# Changes to a minibinder against a Sphingopyxis YdhG-like protein

Target, a YdhG-like domain-containing protein from an unclassified Sphingopyxis: MSGQNEVDRFFETLSHPLKAEMEKTREIIMAASPQLTETVKWGGPSFEYRETLATFSPRVKDCVALVFHDGEPFMERFPFLEAGPKGKAYAKFRSMEDVERHRSDLGALVTAFVLNMESV

Starting binder, 65 residues: MSYRRYYRIAARLYREEVERAGGEDAAEEAREMEEVVEDLMFFGGPEAAFEYALEELERRRRRRR

The site combined target strand residues A65, V67, P85, K88, Y90 and K92 with loop residues W42, S57, R59, V60 and K86, mixing nonpolar surface with positive charges. Binder helix 2 lay across it, while helix 3 reached target R59. All structures and binding outcomes here were computed, not measured.

## Mutant 1: F42->E, F43->Y

With F42->E and F43->Y, predicted binding dropped. In the parent, initially the starting design, F42 lay against target E82, Y90 and K92, and F43 against target S57, V60, A65, V67, Y90 and K92. The mutant could not be placed reliably. A new charge and a hydroxyl may have suited this partly nonpolar patch poorly.

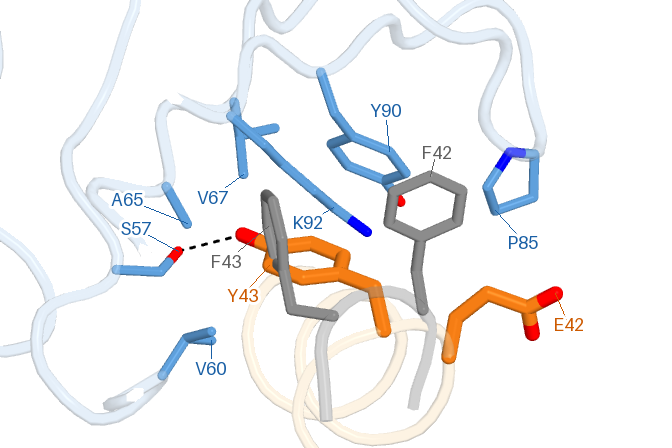
F43->Y and F42->E near target V60, A65, V67 and Y90, with old side chains gray, new ones orange and target residues blue. The close-ups each come from a single predicted structure, whose polar contacts are dashed; the description keeps to bonds found in a majority of the models.

## Mutant 2: L40->N, F42->Y

L40->N with F42->Y did essentially nothing to predicted binding, and neither was kept. Binder L40 had rested on target R59, which N40 only grazed. Y42 retained the ring's contacts with target Y90 and K92 and hydrogen-bonded to target E82. The changes may each have been neutral, or may have cancelled.

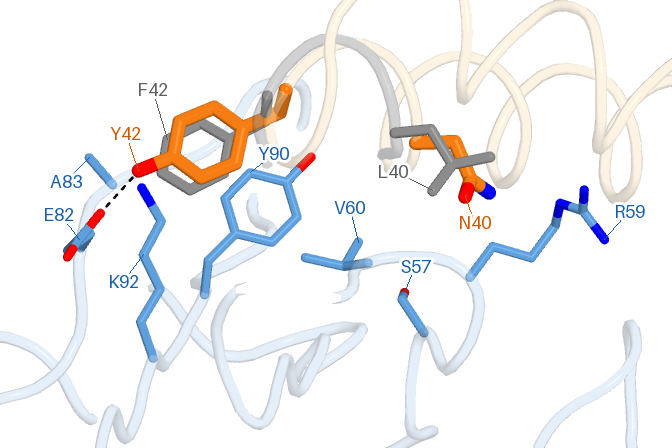
F42->Y and L40->N with target R59, E82, Y90 and K92.

## Mutant 3: V36->M, E38->Y

Carrying V36->M and E38->Y, the binder was predicted to attach less firmly. Parent V36 had contacted target W42, while E38 lay on target P85 and formed salt bridges with K86 and K88. No dependable pose emerged. Tyrosine's inability to form those bridges was a plausible cause, though the longer methionine may have contributed.

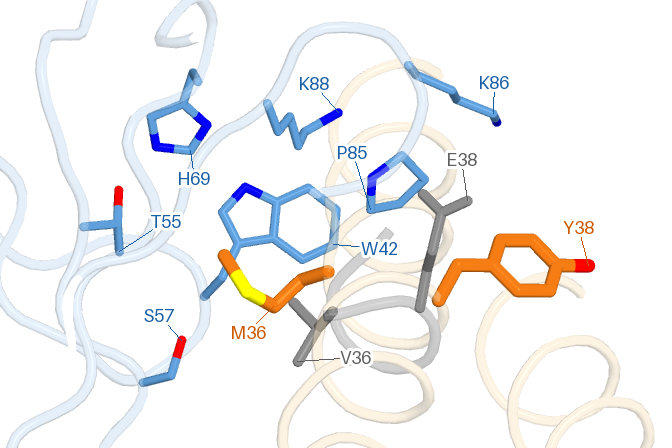
E38->Y and V36->M with target W42, P85, K86 and K88.

## Mutant 4: S2->D, F43->L

With S2->D and F43->L, the modelled interaction was stronger than the parent's. Binder position 2, in a loop, made no lasting contact either way. L43 kept target A65, Y90 and K92 but gave up S57, V60 and V67. Nearby, binder D39 gained packing against target K88, and F42 exchanged target E82 and K92 for P85. The smaller leucine may have let helix 2 settle better, although its effect was not isolated. This mutant became the parent.

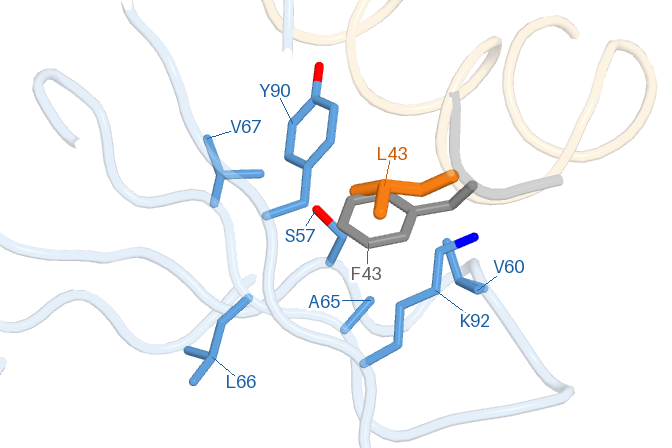
F43->L with target V60, A65, V67, Y90 and K92.

## Mutant 5: E35->W, V36->I, E51->Y, Y52->D

Given E35->W, V36->I, E51->Y and Y52->D, predicted binding fell sharply. On helix 2, E35 had brushed target K88 and V36 had met target W42. On helix 3, E51 had grazed target R59 and Y52 had lain against it. The mutant had no trustworthy pose, so added bulk and loss of the ring at 52 both remained possible causes.

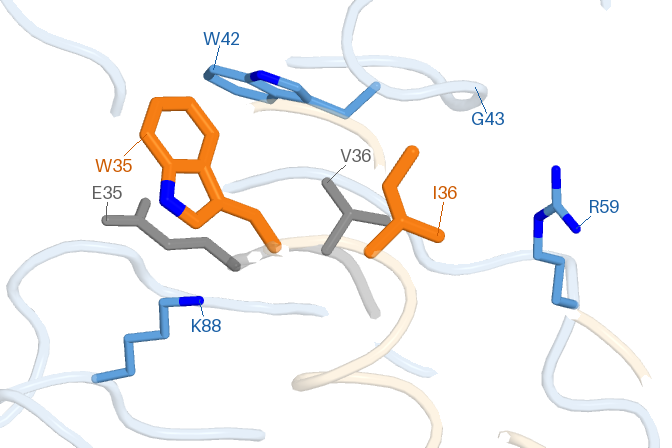
V36->I and E35->W with target W42, G43, R59 and K88.

## Mutant 6: E32->R, E35->D, V36->N, Y52->E

Together, E32->R, E35->D, V36->N and Y52->E reduced predicted binding. Parent E32 and E35 had only skimmed target W42 and K88, whereas V36 and Y52 sat against target W42 and R59. The new contacts were uncertain, but asparagine and glutamate probably offered poorer packing surfaces than valine and tyrosine.

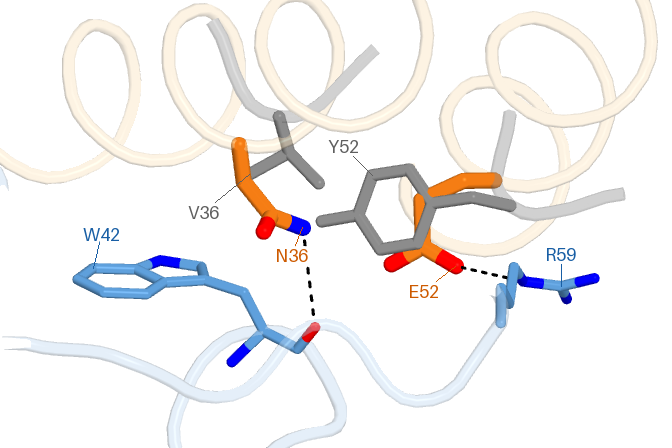
Y52->E and V36->N with target W42 and R59.

## Mutant 7: L43->W, Y52->W

Carrying L43->W and Y52->W, the binder was expected to attach far less firmly. L43 had fitted among target A65, Y90 and K92, and Y52 against target R59. No reliable placement was found. Tryptophan may have been too large for either position, especially the one where leucine had just replaced a ring.

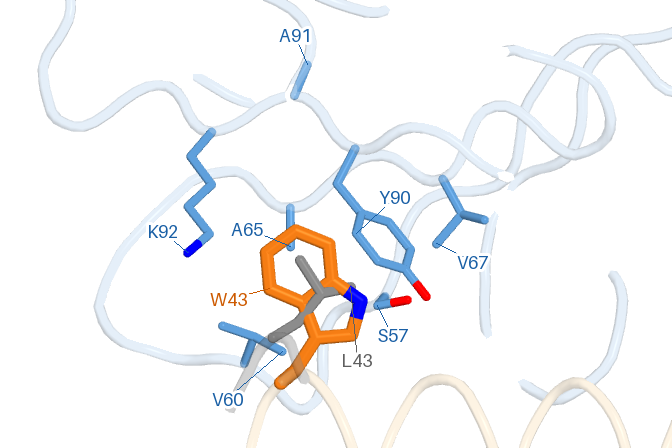
L43->W with target V60, A65, V67, Y90 and K92.

## Mutant 8: Y6->E, A27->E, M33->V, F42->A

With Y6->E, A27->E, M33->V and F42->A, the computed interaction was stronger than the parent's. Binder positions 6 (helix 1), 27 and 33 (helix 2) had no persistent target contact before or after. F42 had covered target P85 and Y90, while A42 met only Y90. The contacts did not explain the gain, though a ring at 42 was evidently dispensable. All four changes were carried forward.

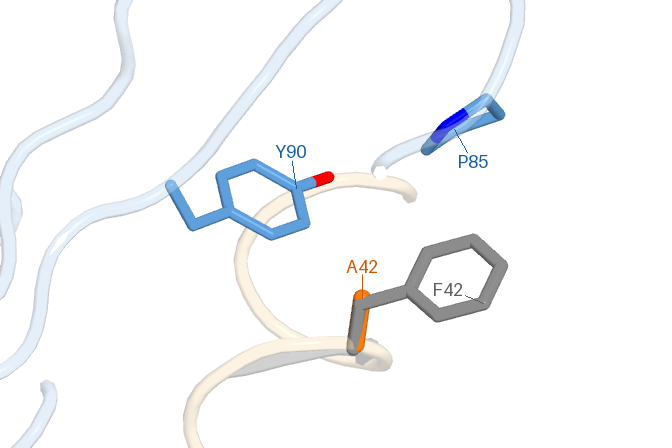
F42->A with target P85 and Y90.

## Mutant 9: E38->R, D39->H

Given E38->R and D39->H, predicted binding dropped steeply. Parent E38 had lain on target P85 and paired with K86. D39 had nestled against target V67, K88 and Y90, with a salt bridge to K88 and a hydrogen bond to Y90. The mutant's pose was unresolved, but removing both acids and putting arginine near lysines probably replaced attraction with repulsion.

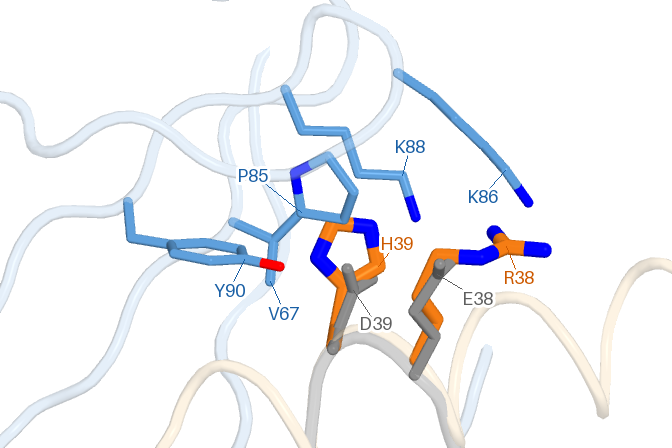
D39->H and E38->R laid onto the parent's pose, with target V67, K86, K88 and Y90.

## Mutant 10: E32->F, E35->R

The effect of E32->F with E35->R was to reduce predicted binding. F32 packed against target W42, which E32 had only brushed. R35 grazed target H69 and K88, where E35 had grazed K88. Binder E38 gained contacts with target K86 and K88, and L43 with target V60, but V36 lost target W42 and A48 lost target R59. Those losses, or a positive charge near the lysine, may have outweighed the gains.

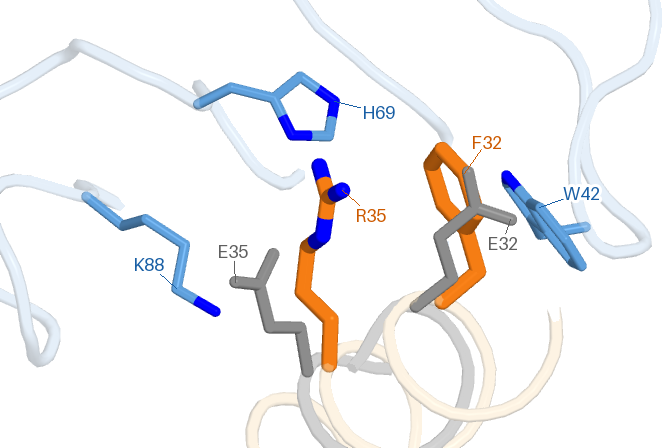
E32->F and E35->R with target W42, H69 and K88.

## Mutant 11: G45->A, F50->Y

Carrying G45->A and F50->Y, the binder was predicted to attach more firmly. In a binder loop, A45 lightly touched target V60, where glycine had made no stable contact. Position 50, on helix 3, had no steady partner with either ring. Binder L43 also gained packing on target V60, perhaps because alanine stiffened the nearby loop, though the changes were not tested apart. Both passed into the parent.

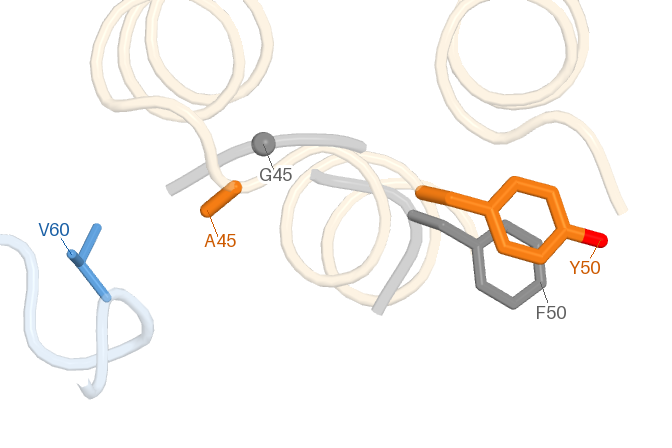
G45->A and F50->Y with target V60.

## Mutant 12: D39->L, A42->P, L43->I, E55->T

With D39->L, A42->P, L43->I and E55->T, the modelled interaction was far weaker than the parent's. D39 and E55 had formed salt bridges with target K88 and R59, and A42 and L43 had both contacted target Y90. The mutant could not be positioned with confidence. Its neutral replacements could not form those bridges, and proline may also have distorted helix 2.

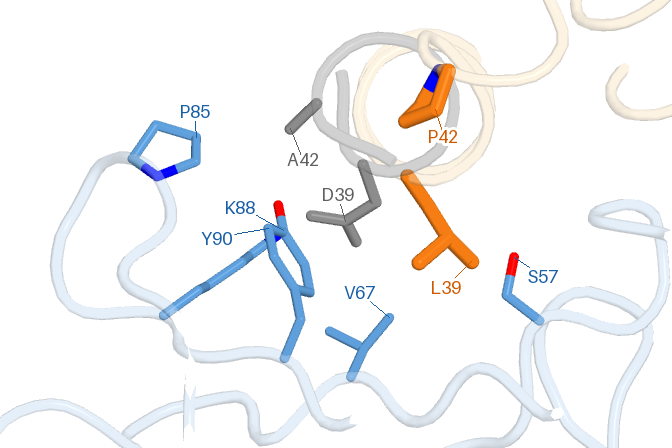
D39->L and A42->P laid onto the parent's pose, with target V67, P85, K88 and Y90.

## Mutant 13: E38->Q, L43->V

Given E38->Q and L43->V, predicted binding fell greatly. Q38 merely brushed target K86, losing glutamate's salt bridge and its packing on target P85 and K86. V43 kept target Y90 and made a backbone hydrogen bond to K92, but lacked leucine's packing on target V60, A65 and K92. Lost charge and shorter reach were both plausible causes.

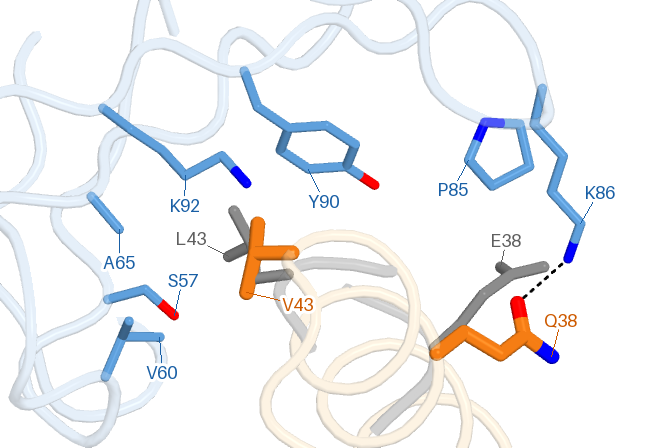
L43->V and E38->Q with target V60, A65, P85, K86, Y90 and K92.

## Mutant 14: L43->Y, Y52->D

L43->Y with Y52->D strongly reduced predicted binding. L43 had sat among target V60, A65, Y90 and K92, and Y52 against target R59. No credible pose resulted. Tyrosine may have crowded position 43, and an acid at 52, despite the nearby arginine, may have been a poor substitute for a ring.

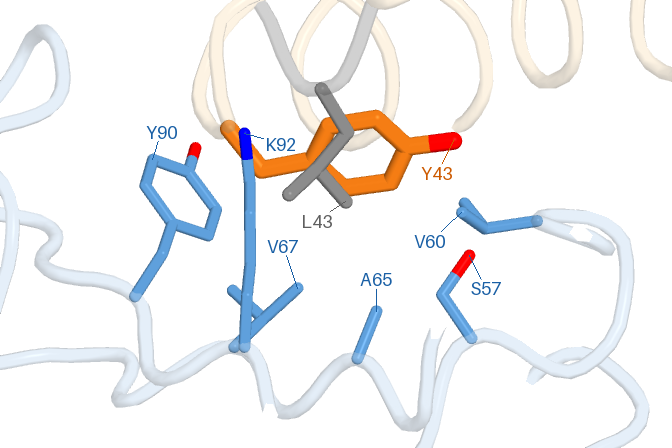
L43->Y with target V60, A65, V67, Y90 and K92.

## Mutant 15: E28->R, V37->L

Carrying E28->R and V37->L, the binder was expected to hold the target more firmly. Neither helix 2 position contacted the target consistently, before or after, but binder L43 gained a backbone hydrogen bond to target K92. The effect was presumably indirect, perhaps through leucine's greater preference for helices. This mutant became the parent.

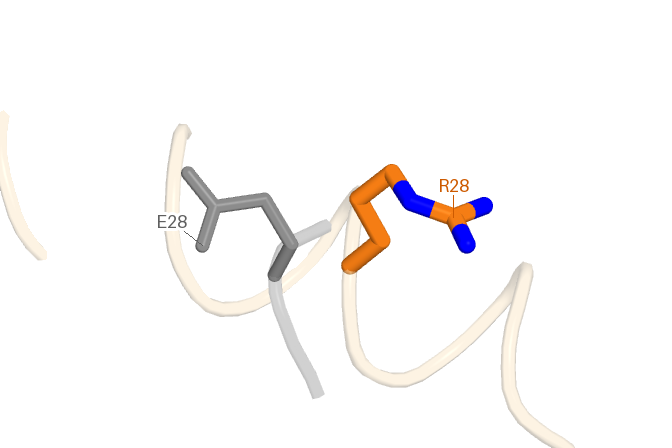
E28->R, with no target residue close enough to be drawn.

## Mutant 16: E38->K, D39->W

With E38->K and D39->W, the computed interaction was much weaker than the parent's. The binder adopted a different pose, in which K38 had no steady partner. W39 spread over target V67, G84, P85, K88, A89 and Y90, but the salt bridges to target K86 and K88 and the hydrogen bond to Y90 were gone from these positions. Broad packing apparently could not replace matched charges.

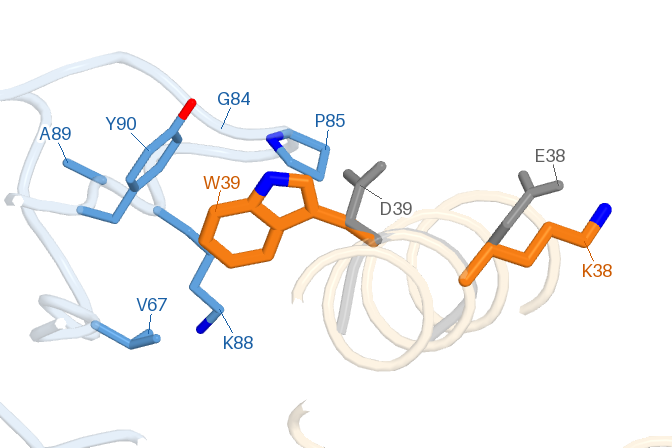
D39->W and E38->K, with the parent laid onto the new pose, near target V67, P85, K88 and Y90.

## Mutant 17: E38->P, L43->I

Given E38->P and L43->I, predicted binding dropped. P38 lost glutamate's hold on target P85 and K86, while I43 kept leucine's contacts except target A65. Binder E35 traded a salt bridge with target K88 for a hydrogen bond to target W42, and A42 gained target P85. The lost bridges, a proline within the helix and isoleucine's different branching could each have contributed.

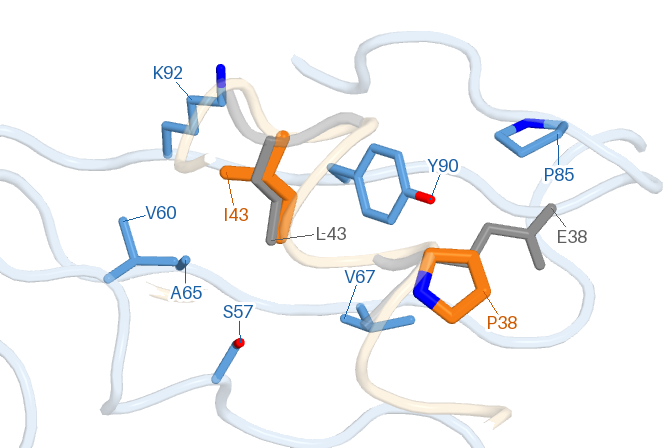
L43->I and E38->P with target V60, A65, P85, Y90 and K92.

## The final design and what the target favored

Mutant 15 was the best overall, with far better predicted binding than the start and a confidently modelled interface. It carried S2->D, Y6->E, A27->E, E28->R, M33->V, V37->L, F42->A, F43->L, G45->A and F50->Y.

Final binder: MDYRREYRIAARLYREEVERAGGEDAEREAREVEEVLEDLMALGAPEAAYEYALEELERRRRRRR

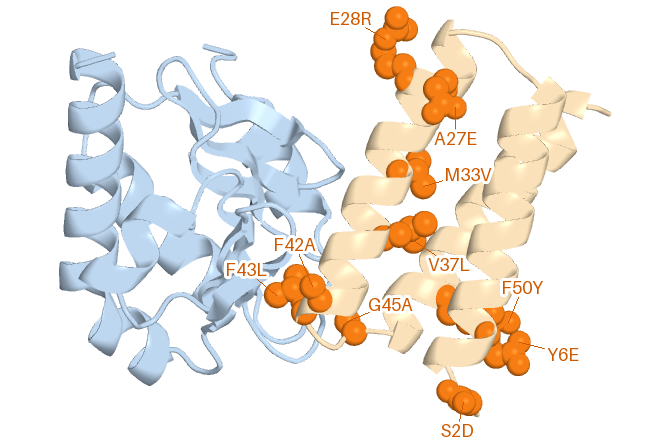
The final complex, with the target pale blue, the binder pale orange and side chains that differ from the start as orange spheres.

Because changes always came in groups, preferences at single positions remained inferences. The predictions favored acids on helix 2 facing the target's lysines: E38 for target K86, and E35 and D39 for target K88, with D39 also hydrogen-bonding to target Y90. They favored leucine at binder position 43, against target V60, A65, Y90 and K92, while alanine sufficed at 42. On the flanks, binder E32 and V36 met target W42, and binder L40, A48 and Y52 supplied packing for target R59, whose charge paired with binder E55.

Predicted gains came from mutants that preserved the interface acids while trimming the rings at 42 and 43 or changing positions with little target contact. The predictions disfavored mutants that removed the acids at 38 or 39, put proline in helix 2, replaced V36 or Y52, made position 35 positive, or gave position 43 a tyrosine, tryptophan or beta-branched side chain.